Engineer: This antibody Fv covers a helical surface of rubrerythrin from Tissierellia, where charged and polar side chains surround a few hydrophobic ones.

The target is: MQEILDGILHAIEDEIQSQKHYQILSEKADDPKVKKFFQQLKIDEENHEKSLRTRYEAFKKLSKANIKKVGDESKDN

The starting Fv is: VH: EVQLQQSGAELVKAGASVKLSCPASGLDATSGEAHWVKQRPEQGLEWIGRIYLPNLKTKFDPKFQGKATITADTSSNTAYLQLSSLTSEDTAVYYCARGSEGIMDYWGQGTTLTVSS VL: DIQMTQSSSSFSVSLGDRVTITCKATEDIKSQLAWYQQKPGSAPRLLISGANELATGVPSRFSGSGSGKDYTLSITSLQTEDVATYYCQQYLLPPYTFGGGTKLEIK

Predicted structure:
Amino acid sequence: MQEILDGILHAIEDEIQSQKHYQILSEKADDPKVKKFFQQLKIDEENHEKSLRTRYEAFKKLSKANIKKVGDESKDN
Amino acid sequence: EVQLQQSGAELVKAGASVKLSCPASGLDATSGEAHWVKQRPEQGLEWIGRIYLPNLKTKFDPKFQGKATITADTSSNTAYLQLSSLTSEDTAVYYCARGSEGIMDYWGQGTTLTVSS
Amino acid sequence: DIQMTQSSSSFSVSLGDRVTITCKATEDIKSQLAWYQQKPGSAPRLLISGANELATGVPSRFSGSGSGKDYTLSITSLQTEDVATYYCQQYLLPPYTFGGGTKLEIK
Repeated sequence: MQEILDGILHAIEDEIQSQKHYQILSEKADDPKVKKFFQQLKIDEENHEKSLRTRYEAFKKLSKANIKKVGDESKDN
Repeated sequence: EVQLQQSGAELVKAGASVKLSCPASGLDATSGEAHWVKQRPEQGLEWIGRIYLPNLKTKFDPKFQGKATITADTSSNTAYLQLSSLTSEDTAVYYCARGSEGIMDYWGQGTTLTVSS
Repeated sequence: DIQMTQSSSSFSVSLGDRVTITCKATEDIKSQLAWYQQKPGSAPRLLISGANELATGVPSRFSGSGSGKDYTLSITSLQTEDVATYYCQQYLLPPYTFGGGTKLEIK
């Protein structure tokens, strides 16, 4: 579970870096069509980040629920 | 018990290179991240970079790219920081830290580096 | 890069005080914020992660709060062992930048 959580967070880091890079490229582009292309790439990466965060929170909840379940079983014994 | 036992103090001439080590015990050698943090005298903490131990990929603060190299040897559970082209600005205490999710749960005692002219 | 600002570099405090240390990020860091305590001659120690989750072994008089760009560390009923420098750090995005630190000193 921990390696999965780390992996998702590292993927999120990469998505954020891509967003910042595409923003820079869109600002440097002269052609309005090229500008819009990089702006769309940034939006796509923002959506990827959102999906990854949803998965991270779901797996983080599972990790916390597993810890609590083990604790409750120890108490019953 | 988790222990990060950093290598001893270094006195090194300007222009040279140095390699600091951070052997760990009580932690999985292939899990989580190792970080290096710089603290100059009477100054705050500066994050240098990290290595992700499962795949050995690194990330650095841009200020340290070309200055710092981070490696790890999983067989000895040791992370390394190499600093090149040393100047007086590199005189500092260097901490290693271990953890997961970007969080630094365990810290070494620090290694003092003094760069002489 | 995300910058972290701790507006106060030092506080003079008395034992038993409630102390609040602030930390501001230049962008939303989504509560990926840690607090570290450092005593002279020692390595930093993790106090809080996720803005408000106490690390193992940290006394309950420490607490963290905040979201977005604005975060606080609170110490209730200050004790002598709490005299230290406190750093915030964001871990949303490399470089995982630290704040400048806030030093607590006894009056």

Analyst: All structures and binding effects here are computed, not measured. Numbering is sequential along each chain, rather than by an antibody scheme. HC and LC mark the binder's heavy and light chains, and unmarked residues are the target's. Each mutant is compared with the parent, the best design so far.

Engineer: LC Pro94 in CDR-L3 rests against Glu13. What does P94Y do?

Analyst: It comes out far behind in the prediction and is dropped. No reliable pose emerges, but tyrosine may be too bulky, or the loop may need proline's rigidity.

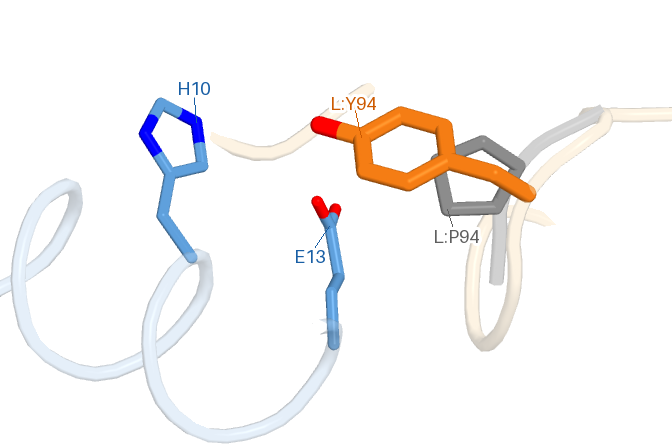
LC P94Y overlaid on the parent's pose near His10 and Glu13, with the old side chain gray, the new one orange and target residues blue. In every panel, a dashed line is a polar contact in that particular model; the text goes by what most predictions agree on, which may be fewer bonds.

Engineer: Its neighbor, LC Leu93, touches Glu13, Ile16, Gln17 and Lys20. How about L93N?

Analyst: Predicted binding is much weaker, so leucine stays. The pose is uncertain, but a short polar amide probably covers Ile16 and the surrounding side-chain carbons poorly.

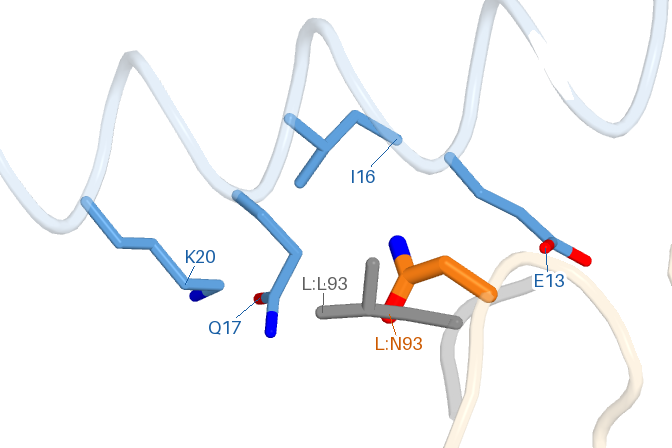
LC L93N overlaid on the parent's pose, with Glu13, Ile16, Gln17 and Lys20.

Engineer: HC Glu101 in CDR-H3 forms a salt bridge with Lys60, touches Leu5 and Leu9, and hydrogen-bonds to Gln2, Tyr56 and, through the backbone, Asp6. And E101Q?

Analyst: That is expected to reduce affinity sharply, and is discarded. Its contacts are unresolved. Since glutamine has nearly the same shape, losing the charge opposite Lys60 is the likely cause.

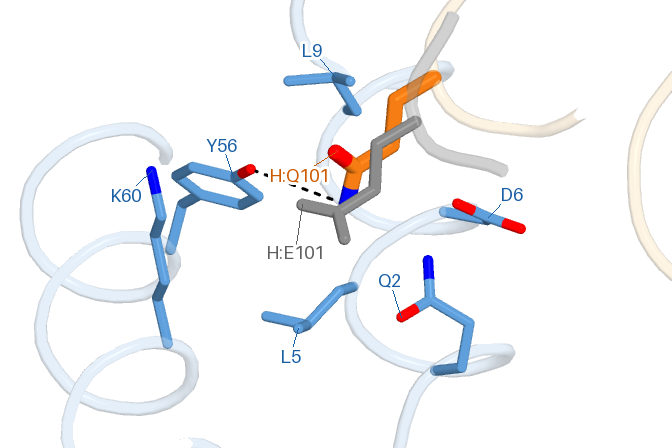
HC E101Q with Gln2, Leu5, Asp6, Leu9, Tyr56 and Lys60.

Engineer: LC Leu92 in CDR-L3 leans on Ile16. What happens with L92T?

Analyst: This mutant comes out ahead in the prediction and becomes the parent. Threonine only grazes Glu13, Ile16 and Arg53, so contacts hardly explain the gain. Perhaps a smaller side chain lets the loop settle.

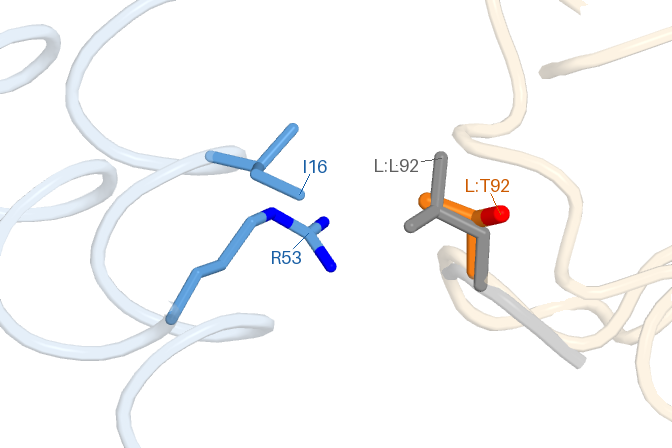
LC L92T with Ile16 and Arg53.

Engineer: HC Pro54 in CDR-H2 sits against Glu3. What about P54R?

Analyst: It is predicted to bind much more weakly, so proline remains. Arginine could in principle pair with Glu3, but no dependable pose appears. Replacing proline may disturb the loop.

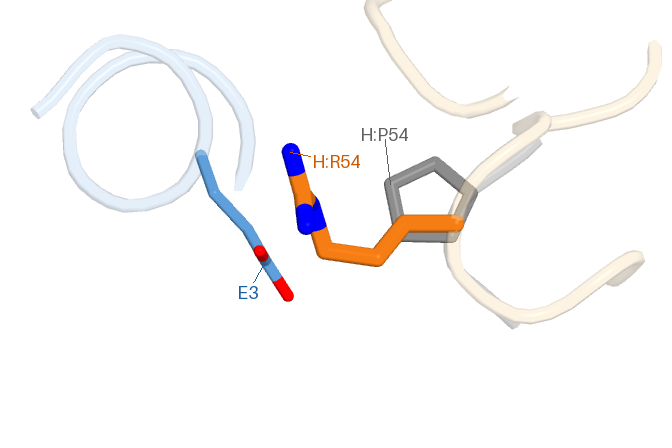
HC P54R overlaid on the parent's pose beside Glu3.

Engineer: LC Ala51 in CDR-L2 has no consistent target contact. Does A51D matter?

Analyst: The prediction is about level, and the parent stands. Aspartate finds no lasting partner either, presumably being too far from the target.

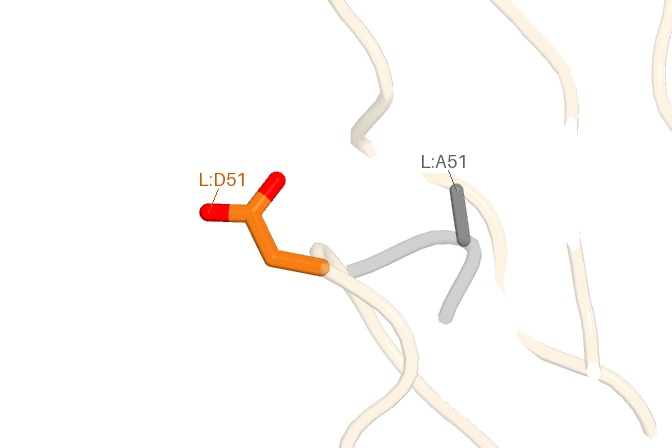
LC A51D, with the parent overlaid on the mutant's pose and no target residue close enough to draw.

Engineer: Back at HC Pro54, against Glu3, how does P54K fare?

Analyst: It falls far behind in the prediction and is set aside. With no clear pose, I can only infer that a flexible positive side chain cannot substitute for the compact ring.

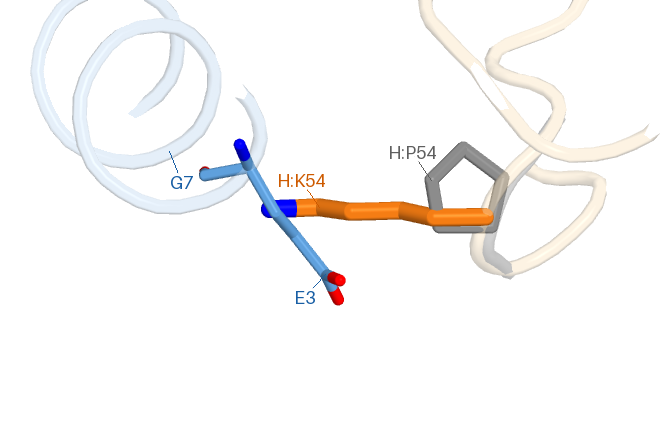
HC P54K overlaid on the parent's pose, with Glu3 and Gly7.

Engineer: And LC L93M, where leucine meets Glu13, Ile16, Gln17 and Lys20?

Analyst: A large drop in affinity is expected, so leucine is retained. The mutant cannot be placed reliably. Methionine is also hydrophobic, which suggests that leucine's branched shape matters.

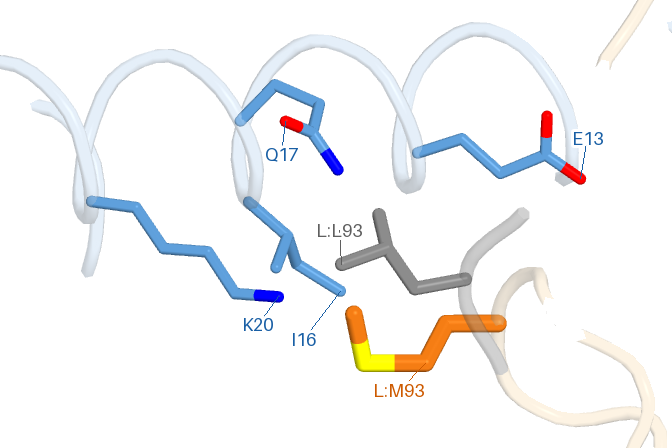
LC L93M with Glu13, Ile16, Gln17 and Lys20.

Engineer: HC Arg50 in CDR-H2 forms a salt bridge with Glu13, and in this parent both touches and hydrogen-bonds to His10. What does R50Y give?

Analyst: Much weaker predicted binding, so arginine stays. The new contacts are uncertain, but tyrosine cannot form the salt bridge, and its ring may fit poorly.

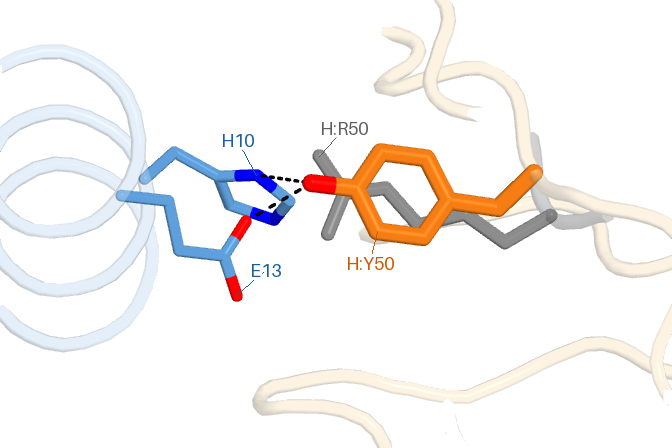
HC R50Y with His10 and Glu13.

Engineer: HC Ala34 in CDR-H1 makes no persistent contact with the target. What about A34G?

Analyst: The change is expected to enhance affinity and is carried forward. Glycine makes no persistent contact either, so any effect is probably indirect, perhaps through backbone freedom beside HC Glu33, which hydrogen-bonds to His10.

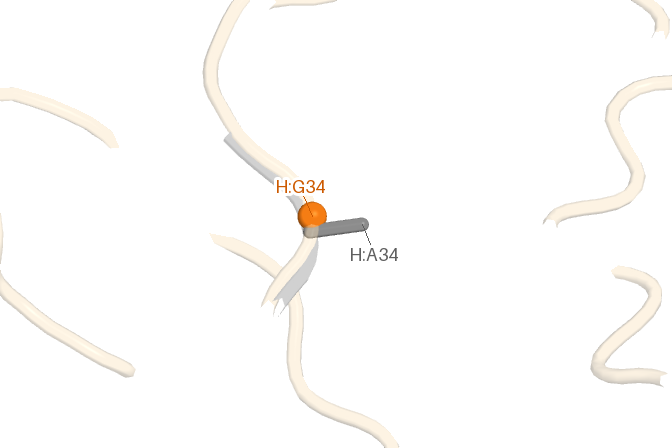
HC A34G, with no target residue near enough to draw.

Engineer: LC Gln32 in CDR-L1 hydrogen-bonds to Arg53. How does Q32K do?

Analyst: The prediction puts it far behind, and it is dropped. There is no trustworthy pose, but lysine cannot accept a hydrogen bond from Arg53 and would probably repel it.

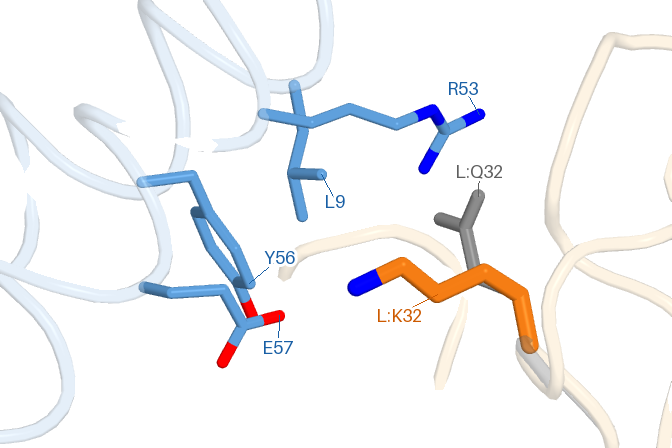
LC Q32K overlaid on the parent's pose, with Leu9, Arg53, Tyr56 and Glu57.

Engineer: HC Tyr52 in CDR-H2 lies against Asp6 and His10. And Y52F?

Analyst: This mutant is predicted to bind far more weakly, so tyrosine remains. Its placement is unresolved. Only the hydroxyl is removed, suggesting a polar role for that group, possibly toward Asp6.

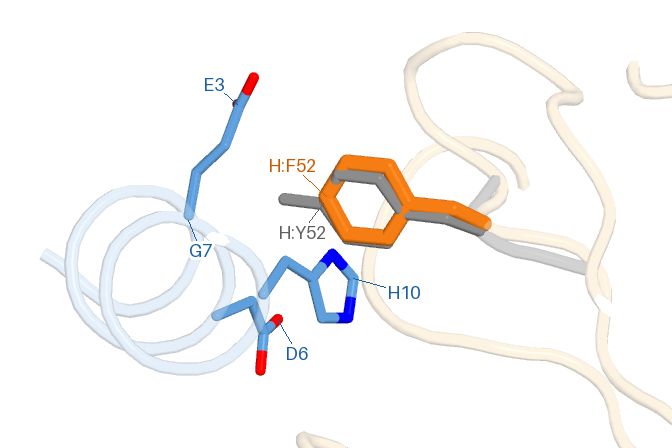
HC Y52F overlaid on the parent's pose, with Glu3, Asp6, Gly7 and His10.

Engineer: HC Gly102 in CDR-H3 has no regular partner on the target. What comes of G102L?

Analyst: It is predicted to bind more tightly and becomes the parent. Leucine settles against Leu9, plausibly burying hydrophobic surface. Elsewhere, HC Tyr52 gains a hydrogen bond to Asp6, and LC Lys30 gains a salt bridge with Glu49 while nearing the like-charged Arg53. HC Arg50 no longer rests on His10. These shifts may also contribute.

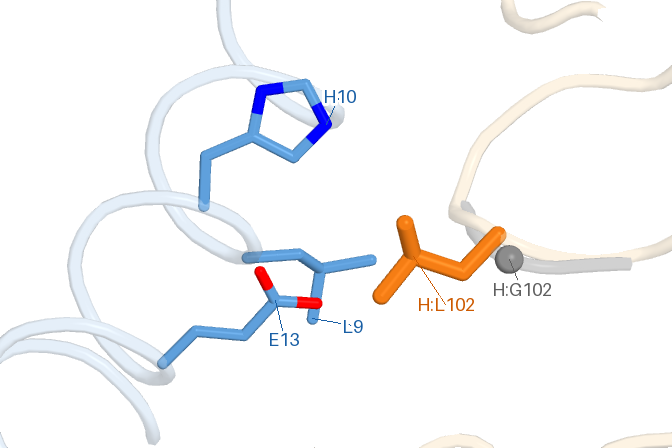
HC G102L with Leu9, His10 and Glu13.

Engineer: What about HC P54H, at the proline touching Glu3?

Analyst: It is expected to reduce affinity greatly and is not kept. Like arginine and lysine, histidine yields no reliable pose, pointing to a need for proline's backbone constraint or small size.

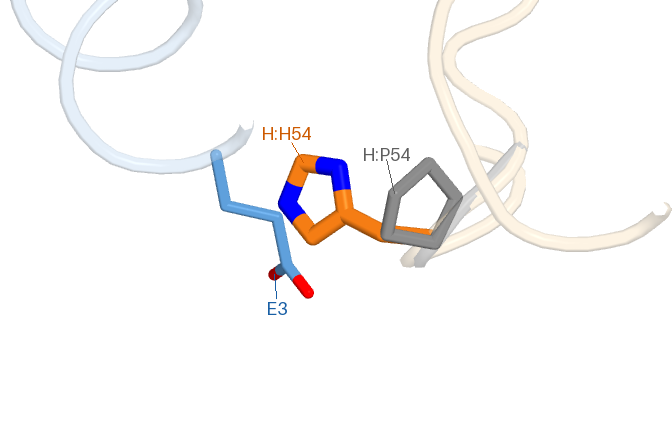
HC P54H overlaid on the parent's pose beside Glu3.

Engineer: HC Arg50 now has just its salt bridge with Glu13. How does R50K compare?

Analyst: It comes out far behind in the prediction, leaving the parent in place. Lysine keeps the bridge and touches His10, but HC Glu33 trades its His10 hydrogen bond for simple contact, and HC Tyr52 loses Asp6. HC Ser31 gains a hydrogen bond to Glu3, while HC Asp28 comes near that residue's like charge. Arginine's length and broad head seem to support the surrounding network.

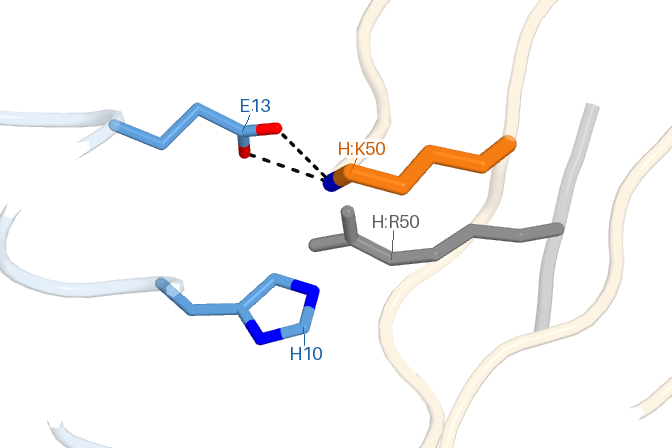
HC R50K with His10 and Glu13.

Engineer: LC Tyr96 in CDR-L3 touches Glu13 and hydrogen-bonds to it. And Y96H?

Analyst: Predicted binding is essentially unchanged, so the parent stays. Histidine preserves the hydrogen bond, which may be the main requirement here, and HC Leu102 also reaches His10.

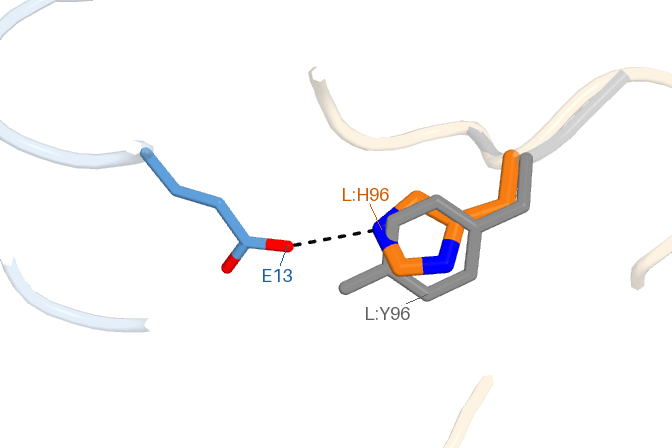
LC Y96H with Glu13.

Engineer: Which design is best overall?

Analyst: The one combining LC L92T, HC A34G and HC G102L. It comes out far ahead of the start in the prediction, with a confidently modelled interface.

Its sequence is: VH: EVQLQQSGAELVKAGASVKLSCPASGLDATSGEGHWVKQRPEQGLEWIGRIYLPNLKTKFDPKFQGKATITADTSSNTAYLQLSSLTSEDTAVYYCARGSELIMDYWGQGTTLTVSS VL: DIQMTQSSSSFSVSLGDRVTITCKATEDIKSQLAWYQQKPGSAPRLLISGANELATGVPSRFSGSGSGKDYTLSITSLQTEDVATYYCQQYTLPPYTFGGGTKLEIK

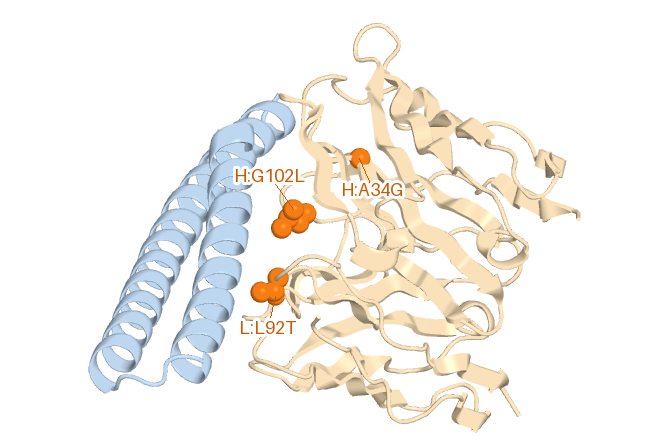
The final complex, with the target pale blue, the binder pale orange and side chains that differ from the start as orange spheres.

Engineer: What does this target want from a binder?

Analyst: The predictions favor closely matched polar partners: HC Glu101 for Lys60, HC Arg50 for Glu13, HC Tyr52 with its hydroxyl for Asp6, and neutral LC Gln32 for Arg53. Either tyrosine or histidine at LC position 96 can hydrogen-bond to Glu13. Salt bridges to Asp14, Lys20, Glu49 and Lys64 also appear, though no mutant tests them directly.

For packing, they favor HC Leu102 against Leu9 and LC Leu93 against Ile16, with HC Pro54 and LC Pro94 retained. The smaller LC Thr92 and HC Gly34 are preferred despite little or no contact. They argue against replacing those prolines with large residues, putting lysine at LC position 32, and assuming that similar side chains are interchangeable at the central contacts.